# Substitutions in a nanobody against a DUF882 domain-containing protein

The target is a DUF882 domain-containing protein from Oscillospiraceae.

Target sequence: MVREYSLKNNGNEKIRENFCVFEFACKDGSDKILIDSYLVYLLQKVRNHFGKPIHITSAYRNKEYNKKIGGASFSQHINGKAADIIVKNVLPEDVAIYLESLVENEGGIGLYPNFVHIDTRSKRARWQNFGKEESVKGFYEKEYLNPTDAISVLIKKGIISDGEKWYSGIWTDADFKWLLRKVGTYLNNI

Starting nanobody, numbered sequentially rather than by an antibody scheme: QVQLQESGGGLVQAGGSLRVSCAASGRTLKDADMAWFRQAPGKEREFLAAMFLGDFTYYGDSVRGRFTISRDYAKNSVDLQLDGLRPEDTAVYYCAAQLPPGYTVDEFFLEYWGQGTQVTVSS

The two are predicted to dock like this:
């Protein structure tokens, strides 16, 4: 549910444990703020999941401010239903993947180089924008390579050799320990 | 760029008052978020107070009602009035600023920092 708040009168009010009204204010310092309580619920879930602070780079925008910064005329930010967020020390892609698991068949999720856009629109939208906005199917965890393909990657990178041994699937505890040391050493030195 | 300089620290008796000031050079603080933090030895840095665009103020729970943040546009400075001081208020006091405003109290997201001023409260 979208509610109207006053920065002056309500700015210190907590909506959820880690989110106050002032964090959603329009970046022109104006007093009116619109906030969808469901949006803040989603942000609190993100905060709890990653255990890291969230910076809201943009949330509510009044029409005048939205136009000034080149925002779309029907932006969800104008309705108090959107937030652009950064999660401290968490890649935007990982934030988008988690949000996808929360909202599934609704809402808007946009992946940008340095932030994620989330909104509470009813019609599902998924996109990325690394210079050009492109629709995507969604944000999902990457599949793990099967063992054969994983071994092939490690050989191609020069991390391991002796493909006959590794592709055989016959290996010991010592082989696993040796493999961990090789991968760890490789990653530490790149 | 913005350079911040704190001043006004010193020794004060418990129950006393002190005013610390943060002067900016290089740019005006008119449209900046400004915040005060402190750090006691062996402790994490603690948020105290912020002044945001629109002259909205926000205070940390430990200092609410005792500390008052204010802005002096003529001096391009932001002050923190420290009242009812206690020995546990002994710390280095830092100011920080964000331009353009971000409406944040998290030190990770604040771009500009002063060097700090020592406040010591004797029992």
């Amino acid at each position: 549910m979208v509610r109207e708040y006053s920065l002056k009168n309500n700015g210190n009010e907590k909506i959820r444990e880690n989110f106050c009204v002032f964090e959603f204010a329009c970046k022109d310092g104006s007093d009116k703020i619109l906030i969808d309580s469901y949006l803040v619920y989603l942000l609190q879930k993100v905060r709890n999941h990653f255990g890291k602070p969230i910076h809201i780079t943009s949330a509510y925008r009044n029409k005048e401010y939205n136009k000034k910064i080149g925002g779309a005329s029907f932006s969800q930010h104008i309705n108090g239903k959107a937030a652009d967020i950064i999660v401290k020390n968490v890649l935007p892609e990982d934030v988008a993947i988690y949000l996808e698991s929360l909202v599934e068949n609704e809402g808007g999720i946009g992946l940008y180089p340095n932030f994620v856009h989330i909104d509470t629109r009813s019609k599902r939208a998924r996109w990325q924008n690394f210079g050009k906005e492109e629709s995507v199917k969604g944000f999902y965890e990457k599949e793990y390579l099967n063992p054969t393909d994983a071994i092939s990657v490690l050989i191609k990178k020069g991390i391991i050799s002796d493909g006959e041994k590794w592709y055989s699937g016959i290996w010991t505890d010592a082989d696993f320990k040796w493999l961990l040391r090789k991968v760890g050493t490789y990653l530490n030195n790149i | 760029q913005v350079q911040l300089q704190e001043s006004g620290g010193g020794l004060v008796q418990a129950g006393g008052s002190l005013r610390v000031s943060c002067a900016a050079s290089g740019r005006t603080l008119k449209d900046a978020d400004m915040a005060w933090f402190r750090q006691a030895p062996g402790k994490e840095r603690e948020f105290l107070a912020a002044m945001f665009l629109g002259d909205f103020t926000y205070y940390g729970d430990s200092v609410r009602g005792r500390f008052t943040i204010s802005r002096d546009y003529a001096k391009n400075s932001v002050d923190l009035q420290l009242d009812g001081l206690r020995p546990e208020d002994t710390a280095v006091y830092y100011c920080a600023a964000q331009l353009p405003p971000g409406y944040t109290v998290d030190e990770f997201f604040l771009e500009y920092w002063g060097q700090g001023t020592q406040v010591t409260v004797s029992s």

Nothing was measured in the lab, so every structure and effect described here is a computed prediction.

1. The first mutant was Y103F, in the nanobody's CDR3, where the tyrosine lay against target residues F22, A25 and K27. Predicted binding was essentially unchanged, and the starting design remained the parent, the running best on which each mutant was built. Phenylalanine kept the same contacts, suggesting that the ring mattered more than its hydroxyl.

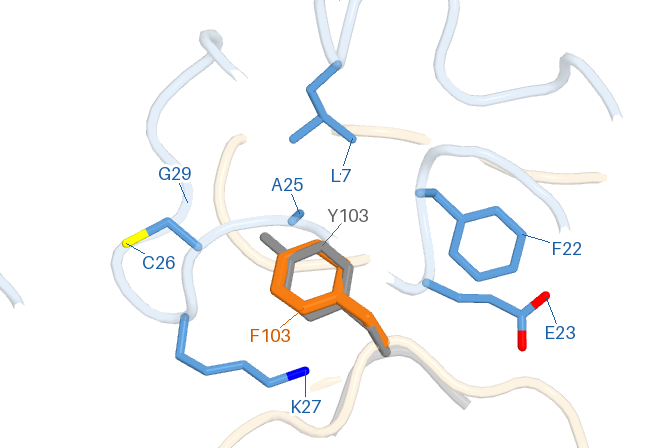
Y103F near target F22, A25 and K27, with the old side chain in gray, the new one in orange and target residues in blue. Dashes in these pictures mark polar contacts in a single prediction; some don't hold up in repeat predictions, and the text doesn't count them.

2. Y58F+F108Y altered a CDR2 tyrosine resting on target N12, C20 and F22, and a CDR3 phenylalanine touching target K88. The modelled interface held steady, and neither substitution was kept. Both rings retained their partners, and Y108 added a hydrogen bond to target N89 without evident benefit to the pair.

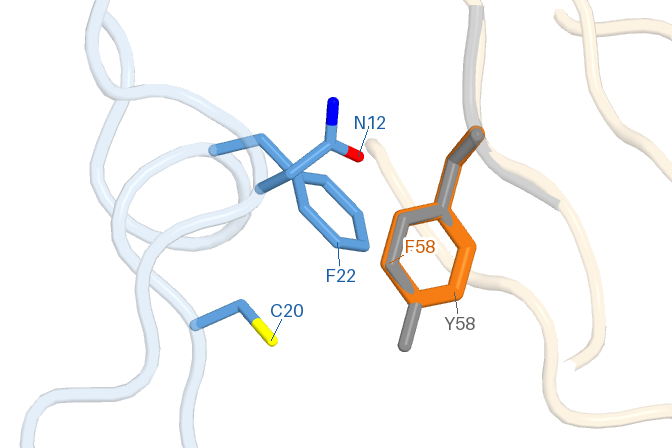
The Y58F substitution beside target N12, C20 and F22.

3. In T57F+G102F, the CDR2 threonine had only grazed target N12, while the CDR3 glycine hydrogen-bonded through its backbone to target K27. This mutant was a poorer predicted binder and was dropped. F57 still hardly reached N12. F102 kept the backbone bond and met target H55, but the nanobody's F109 lost target I86. Added bulk may have displaced CDR3, though neither substitution was tested alone.

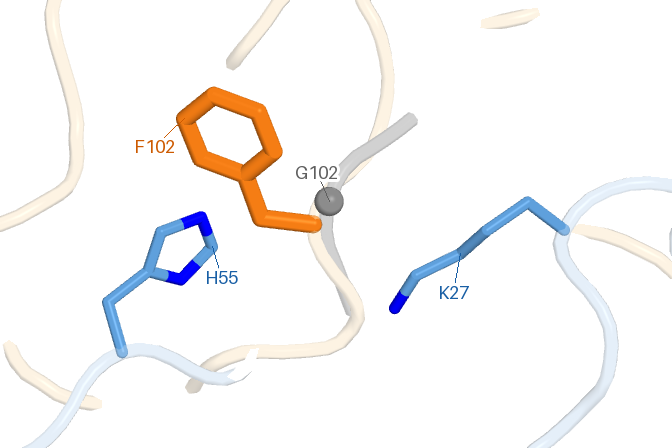
The G102F substitution with target K27 and H55.

4. F108Y was next tried by itself, on the ring that leaned against target K88. It made no appreciable difference to predicted binding, so the parent stayed. The tyrosine touched only K88, and the hydrogen bond to N89 did not reappear, so that bond was probably not a dependable one.

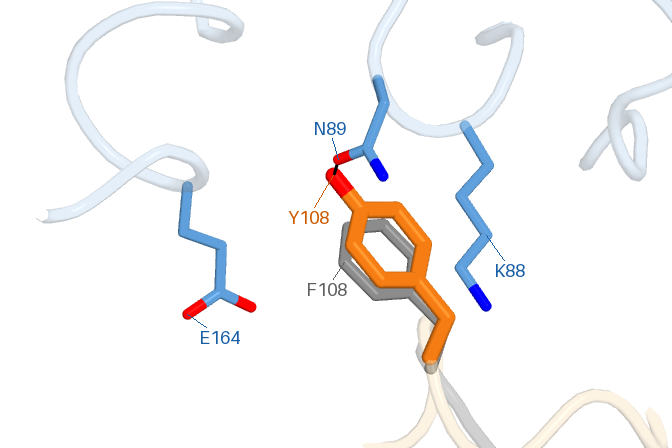
F108Y alongside target K88 and N89.

5. G54L put a side chain on a CDR2 glycine that had brushed target G29. The modelled interface deteriorated, and the glycine was retained. Leucine did settle against G29, so the contacts do not explain the loss. Perhaps the loop needed a backbone shape that glycine adopts more easily.

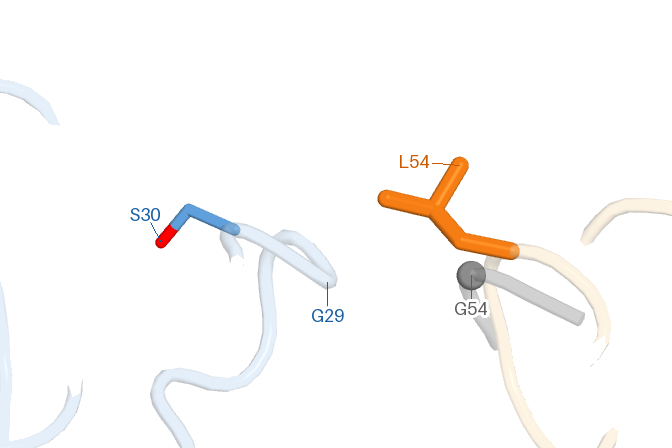
G54L next to target G29 and S30.

6. F109L replaced a CDR3 ring that spanned target H55, I86 and K88. The substitution was predicted to impair binding and was discarded. Leucine held on to H55 alone. Although hydrophobic, its short, branched side chain apparently could not reach across to I86.

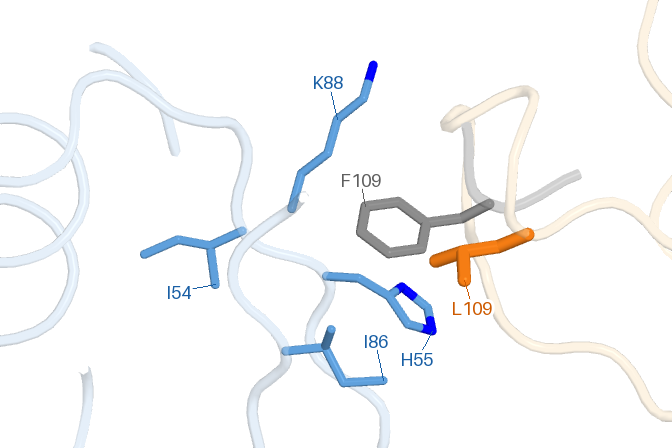
F109L with target H55, I86 and K88.

7. F108W enlarged the CDR3 ring whose sole partner was target K88. The modelled interface improved, and this mutant became the parent. Tryptophan covered target P53, H55, I86 and K88, while the nanobody's D106 gave up its contact with P53. The broad indole probably bridged the target's strand residues and adjoining loops in a way that the single ring of phenylalanine or tyrosine could not.

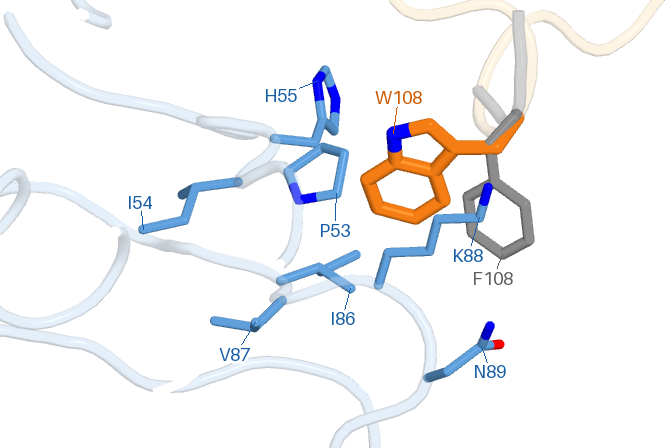
F108W among target P53, H55, I86 and K88.

8. Q98I changed a CDR3 glutamine that had no consistent contact with the target. The result was a much poorer predicted binder and was set aside. No reliable bound arrangement emerged, leaving no contacts to explain it. The glutamine may have supported the shape of CDR3 from within the nanobody.

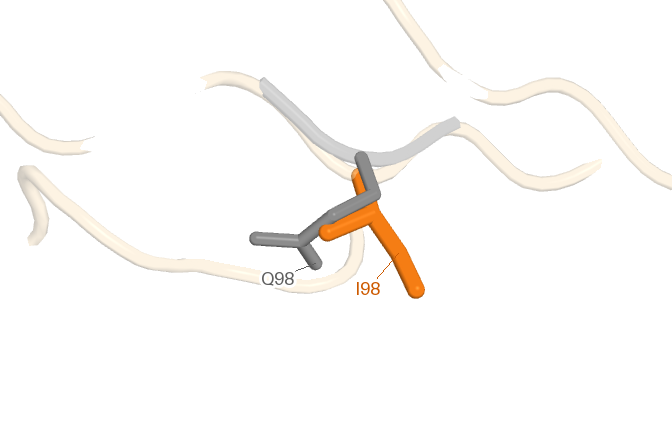
Q98I laid onto the parent's pose, with no target residue close enough to be drawn.

9. F52N exchanged a CDR2 ring lying on target F22 for a small polar amide. Predicted binding was severely impaired, and F52 stayed. The mutant could not be placed on the target with confidence. Asparagine presumably offered too little nonpolar surface to replace the contact between two aromatic rings.

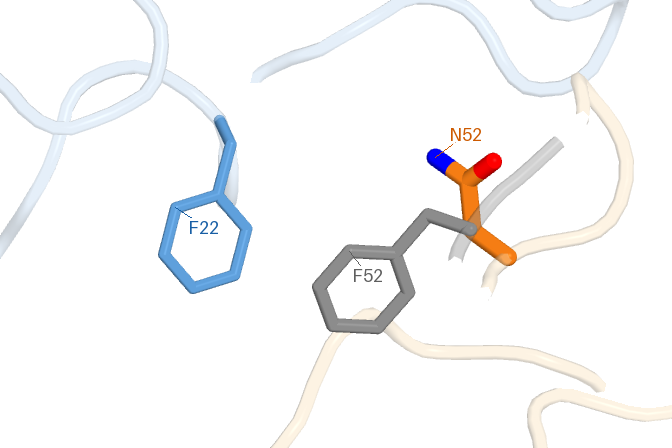
The F52N substitution and target F22.

10. L53S+W108R changed the CDR2 leucine on target D28 and G29 together with the CDR3 tryptophan on P53, H55, I86 and K88. The modelled interface deteriorated sharply, and the pair was rejected. The binding geometry became uncertain. Serine removed hydrophobic bulk, and arginine could have brought positive charge near target K88, but their effects cannot be separated.

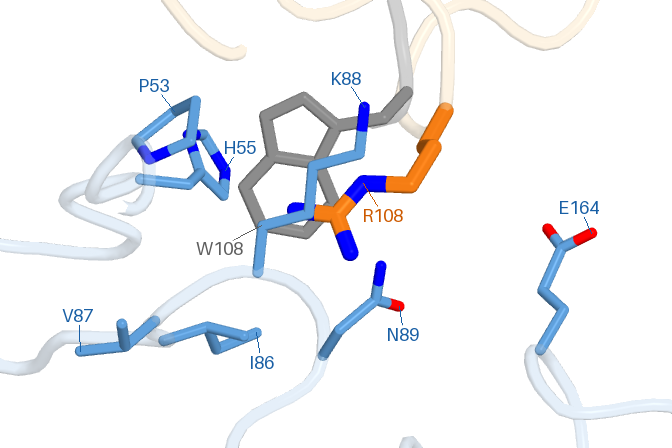
W108R near target P53, H55, I86 and K88.

11. F109H substituted a ring that, in the current parent, touched target H55 and I86. This was a far poorer predicted binder and went no further. It had no trustworthy pose. Histidine is aromatic but smaller and more polar, which likely made it a poor partner for the hydrocarbon side chain of I86.

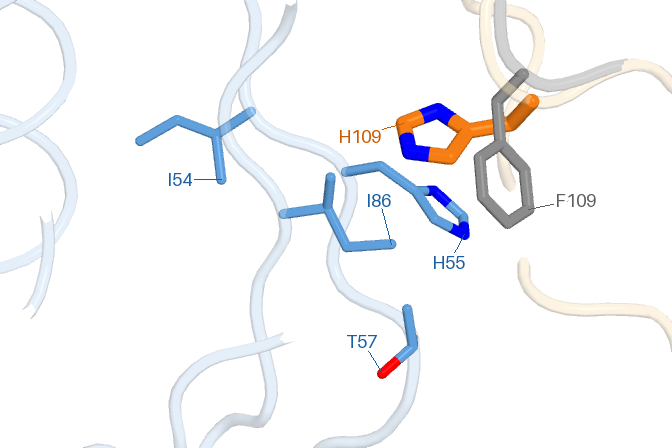
F109H laid onto the parent's pose, near target H55 and I86.

12. T104D introduced a negative charge where a CDR3 threonine sat against target H55. It was predicted to impair binding greatly, so the threonine remained. No convincing complex was obtained. One possibility is that the carboxylate was costly to shield from water, or was repelled by the nearby target E23.

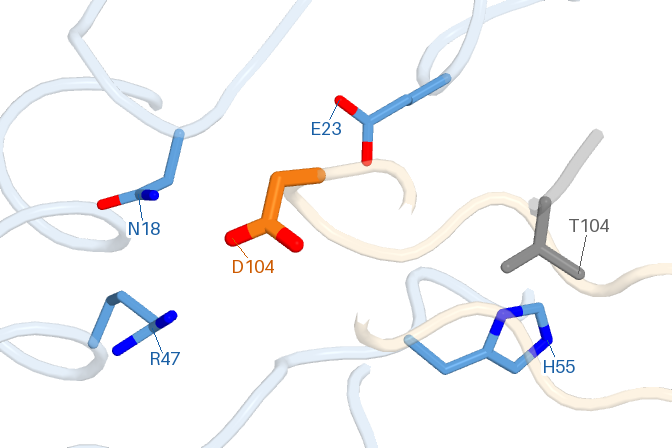
T104D laid onto the parent's pose, with target N18, E23, R47 and H55.

13. Y103R replaced the CDR3 tyrosine, which by now contacted target L7 as well as F22, A25 and K27. The modelled interface deteriorated badly, and the parent was kept. Arginine retained only F22 and A25. Elsewhere, the nanobody's L53 lost target G29 and W108 lost H55, although D106 regained P53. A flexible cation probably suited this largely nonpolar patch, bordered by a lysine, less well than either aromatic ring.

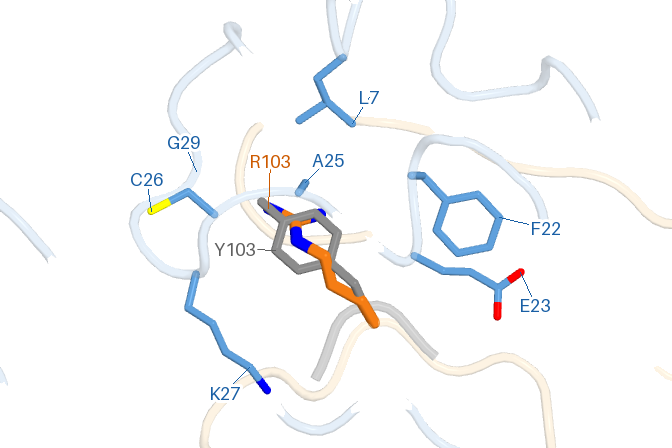
Y103R with target L7, F22, A25 and K27.

14. F52Y added a hydroxyl to the CDR2 ring on target F22. The mutant was neither a better nor a poorer predicted binder, and it was not adopted. Tyrosine preserved the F22 contact. Taken with F52N, this suggested that a polar group was acceptable as long as the ring remained.

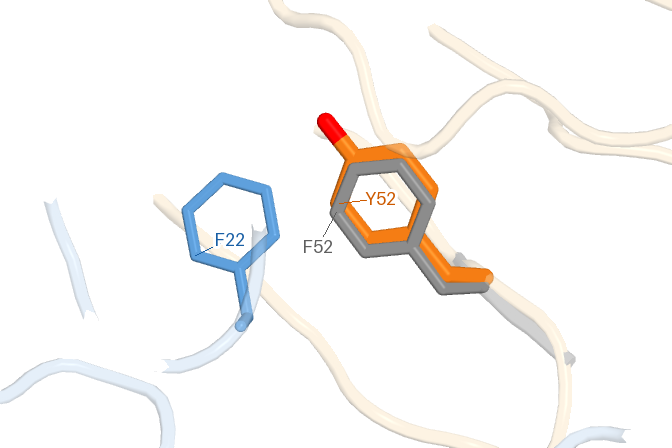
The F52Y substitution beside target F22.

15. F109M put a flexible thioether in place of the ring on target H55 and I86. It was predicted to improve binding and joined W108 in a new parent. Methionine kept both partners, and the nanobody's V105 gained a contact with target F22. Longer than leucine and less polar than histidine, methionine may have reached I86 while letting CDR3 settle more closely than phenylalanine allowed.

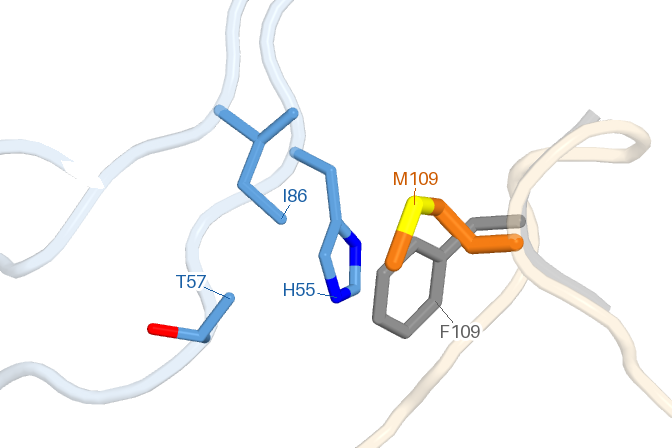
F109M with target H55, T57 and I86.

16. P100I+Y103F combined two CDR3 substitutions, at a proline with no lasting target contact and at the tyrosine on target L7, F22, A25 and K27. The mutant was a better predicted binder, and both were carried forward. I100 also made no steady contact, while F103 kept L7, F22 and A25 and traded K27 for G29. Y103F alone had been neutral, so replacing proline may have relaxed the loop, but that earlier test used a different parent and neither substitution can claim the gain.

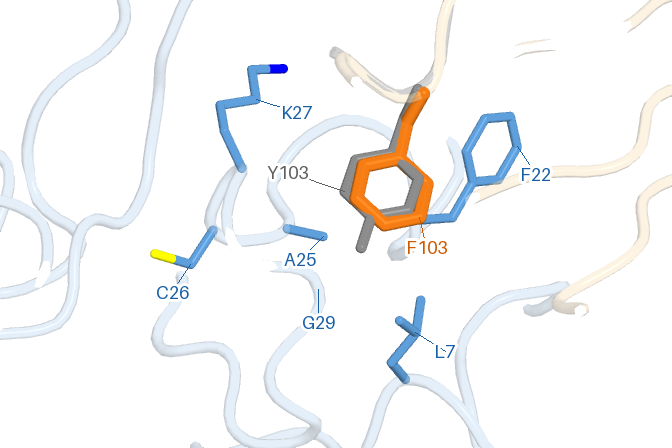
Y103F with target L7, F22, A25, K27 and G29.

The best design overall carried P100I+Y103F+F108W+F109M. It was a far better predicted binder than the starting nanobody, with a confidently modelled interface.

Final sequence: QVQLQESGGGLVQAGGSLRVSCAASGRTLKDADMAWFRQAPGKEREFLAAMFLGDFTYYGDSVRGRFTISRDYAKNSVDLQLDGLRPEDTAVYYCAAQLIPGFTVDEWMLEYWGQGTQVTVSS

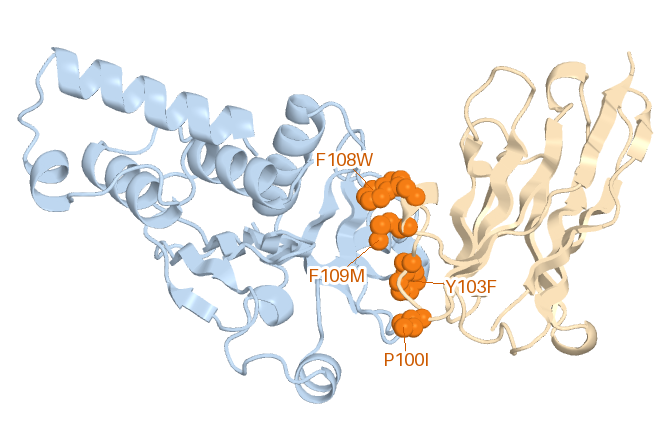
The whole final complex, with the target in pale blue, the nanobody in pale orange and the side chains that differ from the start as orange spheres.

For this target, the predictions favor nonpolar coverage of two patches. The first centers on the target's helical F22, contacted by the nanobody's F52, F56, Y58, F103 and V105. Aromatic rings suit it, with phenylalanine and tyrosine both tolerated at 52 and 103. The second lies around the target's strand residues H55 and I86. There the predictions favor a broad tryptophan at nanobody position 108, reaching out to P53 and K88, and a long, pliable methionine at 109. Polar contacts complete the modelled interface: backbone hydrogen bonds link nanobody T57 to target N12 and G102 to K27, while nanobody D106 hydrogen-bonds to H55.

The predictions also favor keeping the nanobody's G54, Q98 and T104, and disfavor asparagine at 52, arginine at 103, and leucine or histidine at 109. T57F+G102F and L53S+W108R are best avoided too, although each was judged only as a pair.